# Stepwise edits to a nanobody against a YdhG-like domain-containing protein

The target was a YdhG-like domain-containing protein from Bacilli.

Target sequence, possibly a single domain: MADKRRENEEVNQFILKLPEDIQNIASALRKIILNSSQELQEEFKWSMPNYSYKGLVCYIQTAKSHVNLGFHRGNVLQEKDTNKLLQGSGKALRYIRVKKMEEVQPEAIASLIEEAVRLNEELSS

Starting nanobody, numbered sequentially along the chain: QLQLVESGGGLVQAGGSMRLSCAASRNGDIVLMGWHRQAPGKQRELVAKIMDGEKNYADSVKGRFTISRDNTKNTVYLQMNSLKVEDTAVYYCAAVLVTDVSEYWGQGTQVTVSS

The two are predicted to dock like this:
Amino acid sequence: MADKRRENEEVNQFILKLPEDIQNIASALRKIILNSSQELQEEFKWSMPNYSYKGLVCYIQTAKSHVNLGFHRGNVLQEKDTNKLLQGSGKALRYIRVKKMEEVQPEAIASLIEEAVRLNEELSS
Amino acid sequence: QLQLVESGGGLVQAGGSMRLSCAASRNGDIVLMGWHRQAPGKQRELVAKIMDGEKNYADSVKGRFTISRDNTKNTVYLQMNSLKVEDTAVYYCAAVLVTDVSEYWGQGTQVTVSS
């Protein structure tokens, strides 16, 4: 179980209100995010869960039939996305779209999160 | 650094309209812009956002408010129609830059809707 002390209460309440299948996916992604780096801070911002370490790292955006794990620097991360998980055609934002629990790839997701954290570390150096 | 300057607030009668503007001084690509508001005694809440071209609205303003962005001027607008007394708040512009992955906020502009 993820460290409950790092879990933001507004995010807890947000997730509890989601449809069961979406709630399960969002909870799984949340656990992967928080476990990928102990330095990540969870906040409820822009009406969604946000995660930061020396700047913004990723967010969880839910819909009726899927959950997107999005990355603020997704365009940069896409060059390191060997499993081709990232989608999106905008200038910077990229996301992993998850429709079913079976599509959650914990190790590949953790690797992308770790890379995003590393990029922010380099910006602050 | 990014500076955000709100304008267009003021006093309006219920049922009226108002347009807020937020101009960004410019030094990077902005990936997320939007408006939040804080009414007296309440927590700050999202009103509307544009995230990579996709628009989202709080339920309380859907159908009445429209967010838009002029990328050539790095300006975001909030068109507010059919205003209600409950819309009275300080409205804050906010933006996220891709280059430093930081969140920037304006100073806020007061909107007062009188009955």

All structures and changes in binding described here were predicted by computation, and none was measured.

## 1. Positions 34 and 95

The first step put serine in place of Gly34 in CDR1 and glutamine in place of Ala95 in CDR3. Both original residues only grazed the target's Trp46. The pair was predicted to diminish binding greatly, so the starting sequence remained the working design. No reliable pose emerged to show which edit was responsible.

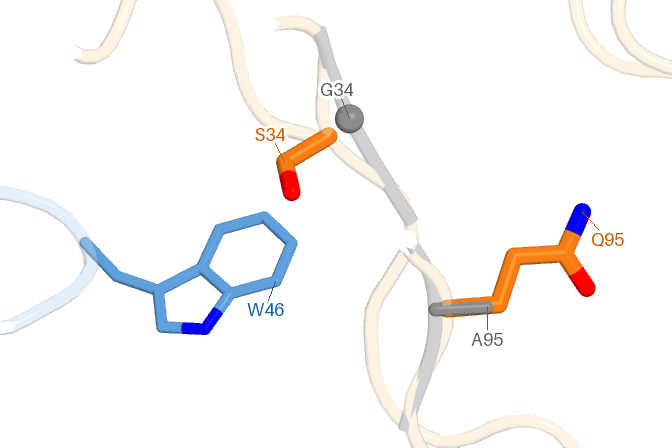
Serine in place of Gly34 and glutamine in place of Ala95, overlaid on the earlier pose, with old side chains gray, new ones orange and target Trp46 blue. Dashes in these pictures mark polar contacts in a single prediction; the text goes by what most predictions agree on, which may be fewer bonds.

## 2. Position 94

Glutamine was tried in place of Ala94, a CDR3 residue resting against target Trp46. Predicted affinity decreased sharply, and the edit was dropped. The complex could not be modelled with confidence, but a space suited to a methyl group probably could not hold a long polar side chain.

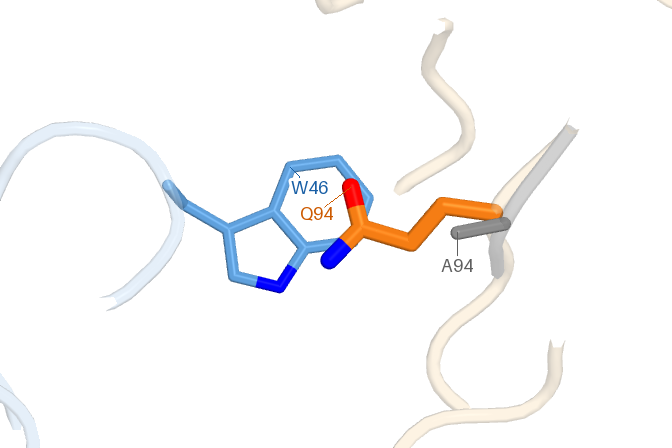
Glutamine in place of Ala94 beside target Trp46, overlaid on the earlier pose.

## 3. Positions 32 and 100

This step put isoleucine in place of Leu32 in CDR1, which lay against target Trp46, and arginine in place of Asp100 in CDR3, which brushed target Leu123. The combination was computed to be favorable and became the working design.

Ile32 still met Trp46, while Arg100 only skimmed target Leu56. The binder's Lys49 gained a hydrogen bond to target Gln61, although its Val96 and Val98 lost packing and its Val101 lost a backbone hydrogen bond. Either the altered branching or the reversed charge may have helped the loops settle differently.

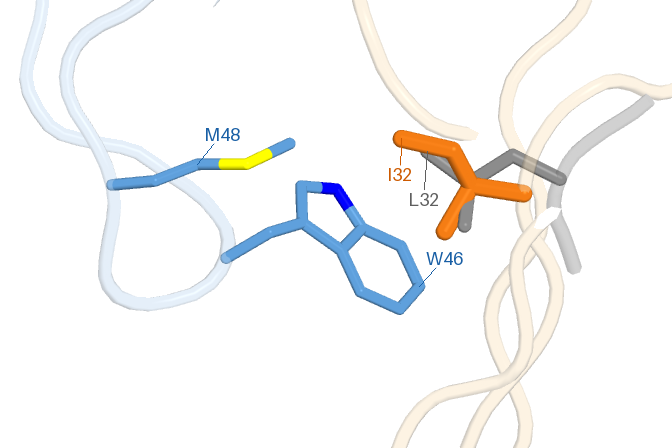
Isoleucine in place of Leu32, with target Trp46 and Met48.

## 4. Positions 27 and 34

CDR1 received glycine in place of Asn27, which had no lasting target contact, and glutamine in place of Gly34, at the edge of target Trp46. The result was computed to be strongly unfavorable and was set aside. Gln34 hardly engaged Trp46, and the binder's His36, Leu46 and Lys49 all stopped packing against it. The added side chain probably displaced the ring from its pocket.

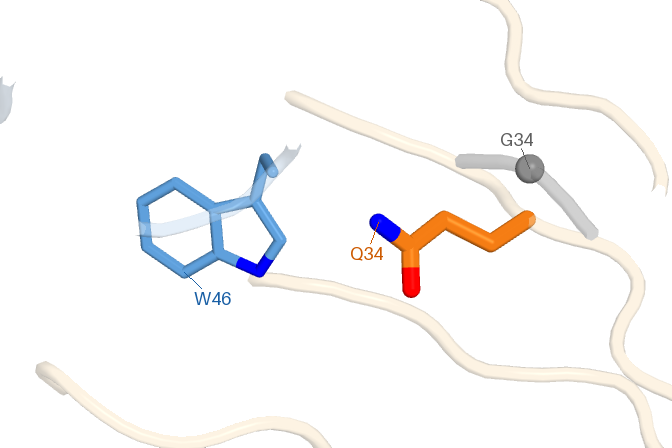
Glutamine in place of Gly34, next to target Trp46.

## 5. Positions 33, 34 and 97

The edits were isoleucine in place of Met33 and tyrosine in place of Gly34 in CDR1, with methionine in place of Leu97 in CDR3. The first two positions had lightly touched target Trp46, and the third target Leu56. A large decrease in predicted affinity left the working design unchanged. Without a dependable pose, crowding by the tyrosine could only be suspected.

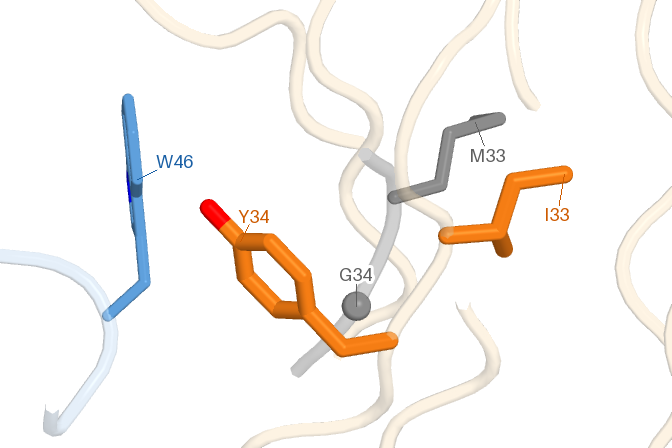
Tyrosine in place of Gly34 and isoleucine in place of Met33, with target Trp46.

## 6. Positions 52 and 96

Glycine in place of Asp52 in CDR2 accompanied isoleucine in place of Val96 in CDR3. Asp52 had contacted target Gly90 and Leu93, hydrogen bonding to the latter's backbone, and Val96 had leaned on target Trp46. Together the edits were predicted to diminish binding severely, and neither was kept.

Gly52 scarcely reached Leu93, whereas Ile96 touched both Trp46 and target Leu56. New contacts elsewhere included a salt bridge from binder Glu54 to target Arg97, but Lys49 lost its bond to target Gln61. Losing the aspartate, adding bulk beside Trp46, or both could explain the result.

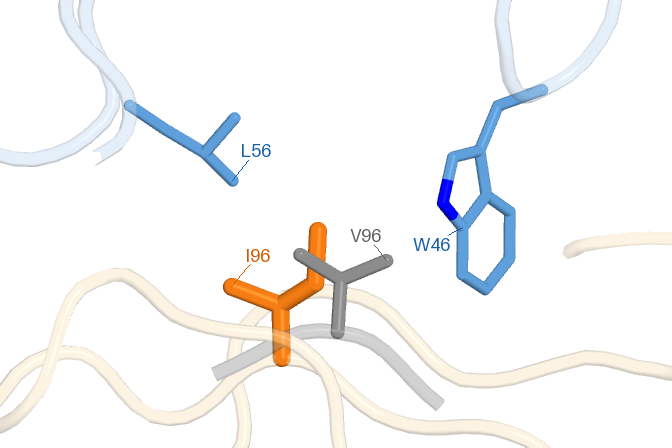
Isoleucine in place of Val96, with target Trp46 and Leu56.

## 7. Positions 54 and 103

This variant carried threonine in place of Glu54 in CDR2 and tryptophan in place of Glu103 in CDR3. Glu54 had only brushed target Asn68. Glu103 had lain against target Lys45 and Trp46, forming a salt bridge with the former and a hydrogen bond with the latter. Predicted affinity decreased steeply, and the variant was discarded. Its pose was uncertain, but a bulky, uncharged tryptophan could not have preserved the salt bridge, which likely contributed.

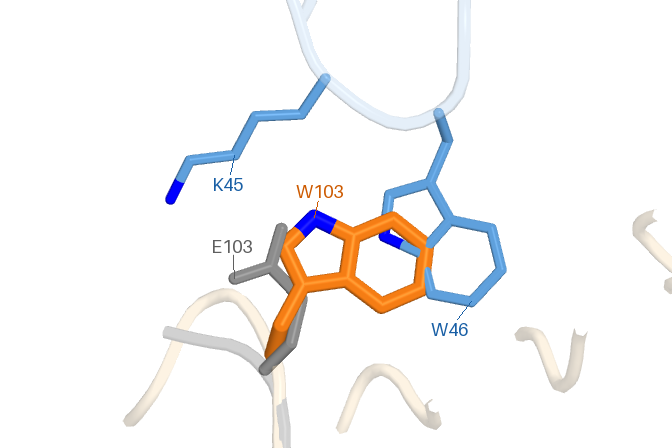
Tryptophan in place of Glu103, overlaid on the earlier pose with target Lys45 and Trp46.

## 8. Position 103

The sole edit was glutamine in place of Glu103, the partner of target Lys45 and Trp46. It was computed to be highly unfavorable, so glutamate stayed. Gln103 kept the hydrogen bond and packing with Trp46 but lost its hold on Lys45. Because the two side chains are nearly the same shape, the missing negative charge was the likely cause.

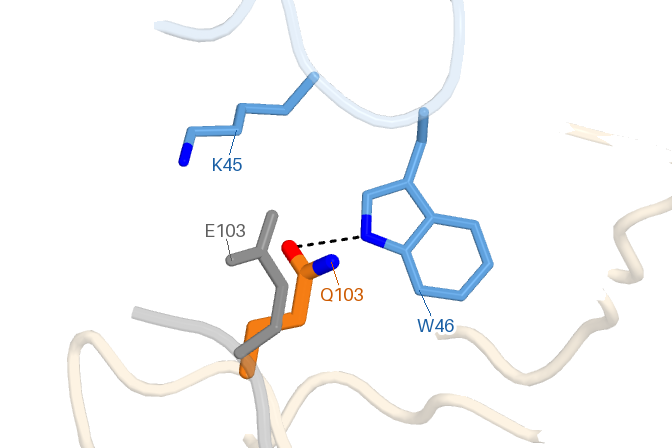
Glutamine in place of Glu103, with target Lys45 and Trp46.

## 9. Positions 27, 56 and 103

This step combined threonine in place of Asn27, phenylalanine in place of Asn56 and aspartate in place of Glu103. Asn27 had no stable partner, Asn56 in CDR2 grazed target Gln61, and Glu103 held target Lys45 and Trp46. The set was predicted to boost binding, and all three edits entered the working design.

Thr27 remained free, Phe56 settled against Gln61, and Asp103 preserved the glutamate's interactions. Binder Asp52 also gained a hydrogen bond to the backbone of target Lys91. The shorter acid may have allowed a closer fit, though its effect was not isolated.

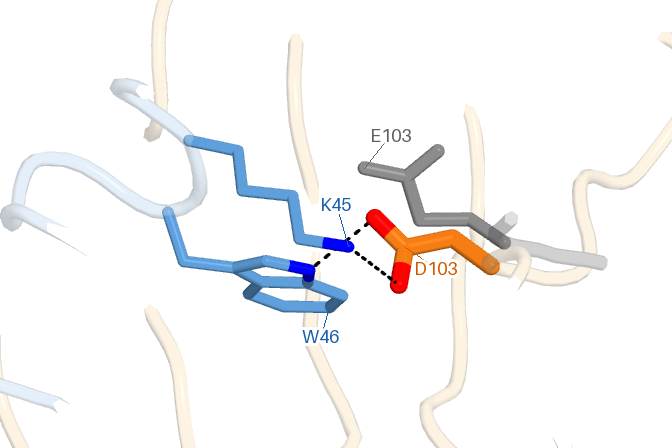
Aspartate in place of Glu103, with target Lys45 and Trp46.

## 10. Positions 31, 32 and 51

Isoleucine in place of Val31 and leucine in place of Ile32 in CDR1 came with alanine in place of Met51 in CDR2. On the target, Val31 had touched Leu93, Ile32 had touched Trp46, and Met51 had spanned Met48, Tyr59 and Leu93. Predicted affinity decreased, and the edits were dropped. Ile31 added contact with target His72 and Leu32 still met Trp46, but Ala51 retained only a faint contact with Leu93. Uncovering the hydrophobic patch beneath the methionine plausibly outweighed any gain.

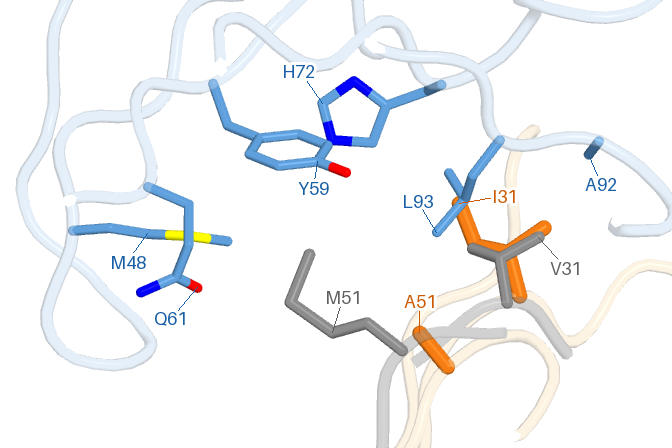
Isoleucine in place of Val31 and alanine in place of Met51, with target Met48, Tyr59, His72 and Leu93 among the residues drawn.

## 11. Positions 31 and 49

Leucine was put in place of Val31, the neighbor of target Leu93, and isoleucine in place of Lys49 in CDR2. The lysine had lain along target Trp46 and hydrogen bonded to its backbone and to target Gln61. The pair was computed to be unfavorable and was not retained. Leu31 reached both Leu93 and target His72, while Ile49 kept the packing without the hydrogen bonds. Loss of the lysine's polar tip was a likely cost.

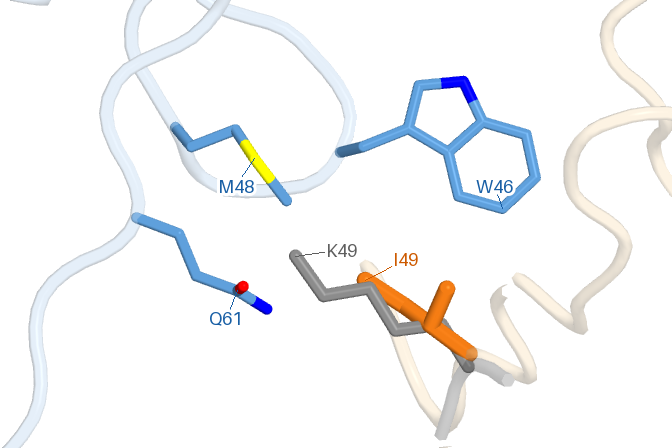
Isoleucine in place of Lys49, with target Trp46, Met48 and Gln61.

## 12. Positions 32, 34 and 100

The binder received leucine in place of Ile32, valine in place of Gly34 and lysine in place of Arg100. Ile32 had pressed on target Trp46, Gly34 had bordered it, and Arg100 had skimmed target Leu56. These edits were predicted to diminish binding greatly and were abandoned. Leu32 and Lys100 behaved like their predecessors. Val34 now packed against Trp46, but binder His36, Lys49 and Ala94 no longer did, suggesting that valine obstructed the pocket.

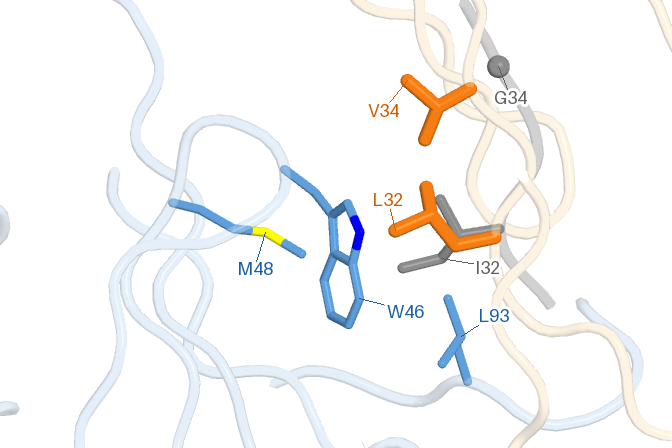
Leucine in place of Ile32 and valine in place of Gly34, with target Trp46, Met48 and Leu93.

## 13. Position 34

Isoleucine in place of Gly34, at the margin of target Trp46, was tested alone. Predicted affinity decreased, and glycine stayed. Ile34 made its own contact with the ring at the expense of packing by binder His36 and Lys49. This single edit supported the inference that glycine left room for Trp46, although the penalty was milder than in the combined variants.

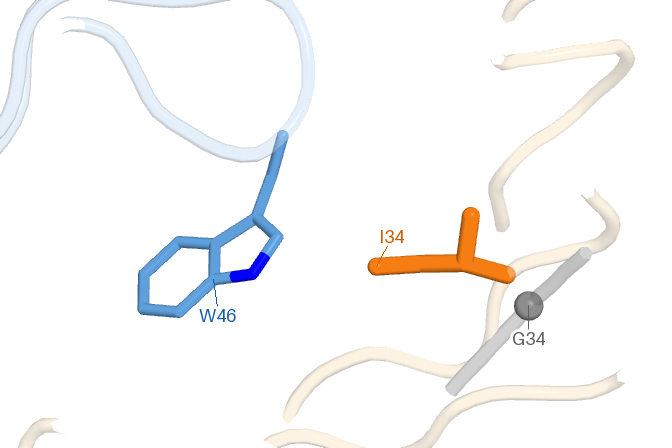
Isoleucine in place of Gly34, beside target Trp46.

## 14. Position 96

Alanine was put in place of Val96, which sat against target Trp46. The edit was predicted to boost binding and joined the working design. Ala96 still touched the ring, and no other contact changed, so the contacts did not explain the gain. The smaller side chain may have eased crowding.

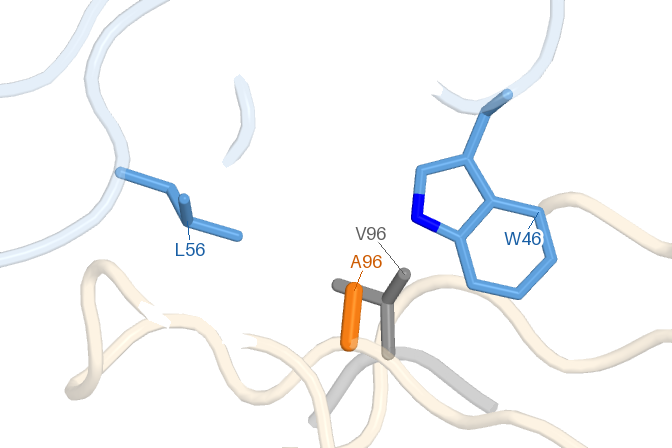
Alanine in place of Val96, with target Trp46 and Leu56.

## 15. Positions 34, 52 and 98

This step introduced asparagine in place of Gly34, tryptophan in place of Asp52 and isoleucine in place of Val98. Gly34 had bordered target Trp46, and Asp52 had hydrogen bonded to the backbone of target Lys91, Ala92 and Leu93. Val98 in CDR3 had paired with the backbone of target Leu56 and rested on target His72 and Arg73. The variant was computed to be very unfavorable and went no further.

Ile98 kept the valine's contacts, but Trp52 traded the backbone bonds for one to His72. Asn34 hardly touched Trp46, which lost contact with binder His36. Disruption at either position 34 or 52 could have been responsible.

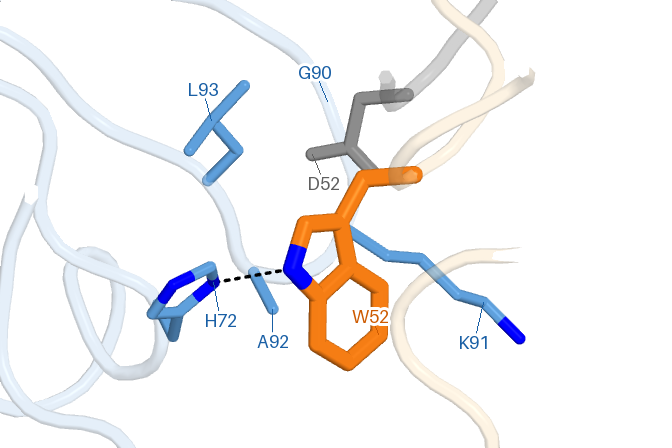
Tryptophan in place of Asp52, with target His72 and Gly90 through Leu93.

## 16. Positions 32, 98 and 100

Leucine in place of Ile32 was joined by asparagine in place of Val98 and tryptophan in place of Arg100. On the target, Ile32 had met Trp46, Val98 had engaged Leu56, His72 and Arg73, and Arg100 had brushed Gly55 and Leu56. Predicted affinity decreased markedly, and the working design stood.

Leu32 stayed on Trp46, while Asn98 made only a backbone hydrogen bond to His72. Trp100 took over the backbone pairing with Leu56 and also covered target Met48, Tyr59 and His72, as binder Ala96 left Trp46. CDR3 appeared to have shifted at a cost that the new packing did not repay.

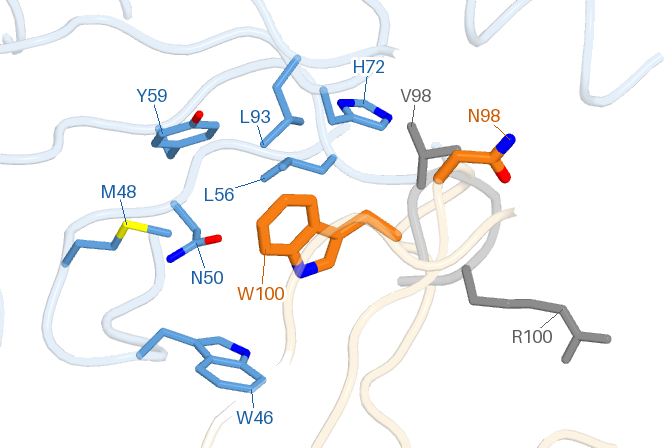
Tryptophan in place of Arg100 and asparagine in place of Val98, with the old binder overlaid on the new pose near target Trp46, Met48, Leu56, Tyr59 and His72.

## 17. Position 56

Asparagine returned in place of Phe56, which had rested on target Gln61. Predicted affinity was essentially unchanged, and phenylalanine was kept. Asn56 hydrogen bonded to Gln61, while binder Lys49 ceased to. This tolerance suggested that the gain in step 9 owed more to the other edits, perhaps Asp103.

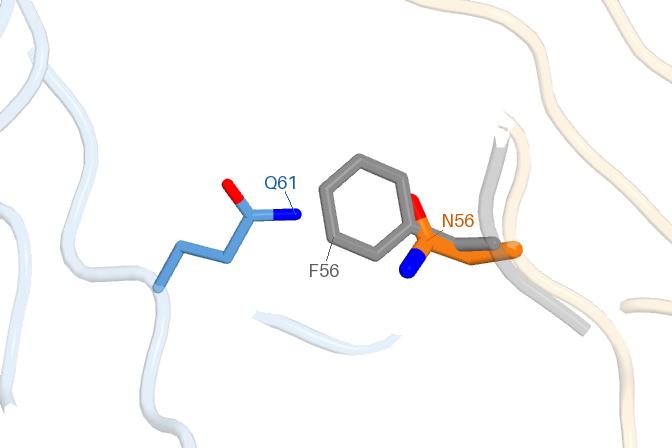
Asparagine in place of Phe56, beside target Gln61.

## 18. Positions 55 and 100

Proline in place of Lys55, a CDR2 residue with no persistent target contact, was paired with serine in place of Arg100, which skimmed target Gly55 and Leu56. The pair was computed to be about neutral and was not adopted. Pro55 stayed clear of the target and Ser100 made the same glancing contacts, implying that neither original side chain was essential.

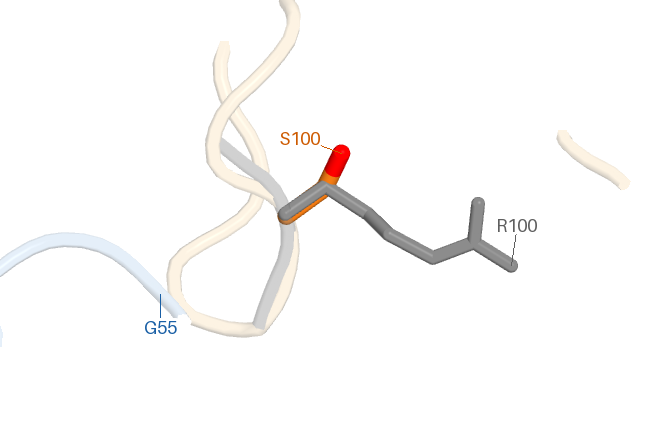
Serine in place of Arg100, near target Gly55.

## 19. Positions 31, 99 and 101

The edits were lysine in place of Val31 and, in CDR3, glutamine in place of Thr99 and asparagine in place of Val101. On the target, Val31 had touched Leu93, and Thr99 had grazed Lys54, Gly55 and Arg73. Val101 had lain against target Ser52 and Gly55, its backbone bonding to target Lys45. The set was predicted to diminish binding and was rejected.

Lys31 extended to target His72 and Ala92, while binder Val98 lost His72. Gln99 stayed peripheral, and Asn101 exchanged packing against Gly55 for a hydrogen bond to its backbone. Polar groups may have been costly to bury where valines had sat.

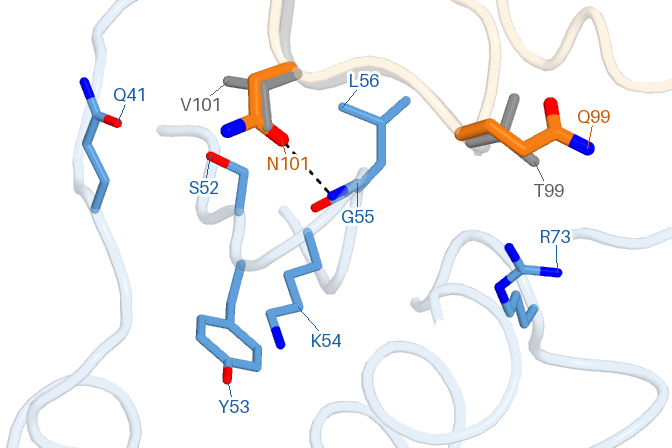
Asparagine in place of Val101 and glutamine in place of Thr99, with target Gln41, Ser52 through Leu56, and Arg73.

## The resulting design and the target's preferences

The best design was that of step 14, with predicted binding far above that of the start. It carried Thr27, Ile32, Phe56, Ala96, Arg100 and Asp103.

Final sequence: QLQLVESGGGLVQAGGSMRLSCAASRTGDIVIMGWHRQAPGKQRELVAKIMDGEKFYADSVKGRFTISRDNTKNTVYLQMNSLKVEDTAVYYCAAALVTRVSDYWGQGTQVTVSS

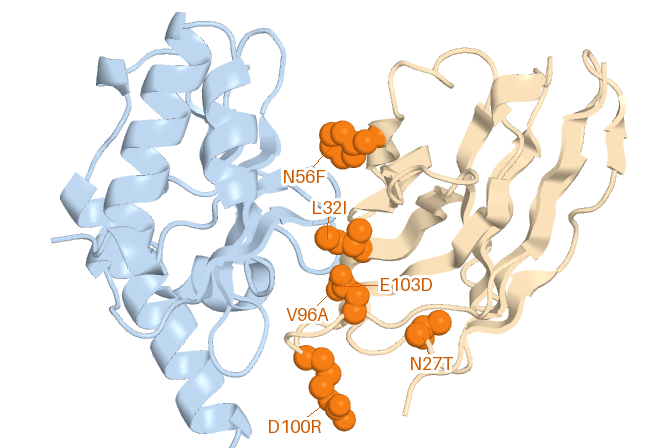
The whole final complex, with the target pale blue, the binder pale orange and side chains that differ from the start as orange spheres.

The predictions favored a binder that enclosed the target's Trp46, using Ile32, Lys49, framework residues His36 and Leu46, and small alanines at positions 94 and 96. Glycine suited position 34, where every variant with a side chain fared worse. Position 103 called for an acid to pair with target Lys45, and position 49 for a side chain able both to pack and to donate hydrogen bonds.

Around that pocket, the predictions favored hydrophobic Met51 over target Met48, Tyr59 and Leu93, Asp52 against the backbone of target Lys91 through Leu93, and valines at binder positions 31, 98 and 101, although these preferences rested on combined edits. Binder positions 55, 56 and 100 tolerated some change. The edits to avoid were those that filled the Trp46 pocket, removed the charge at position 103, or traded established backbone hydrogen bonds for bulky new contacts.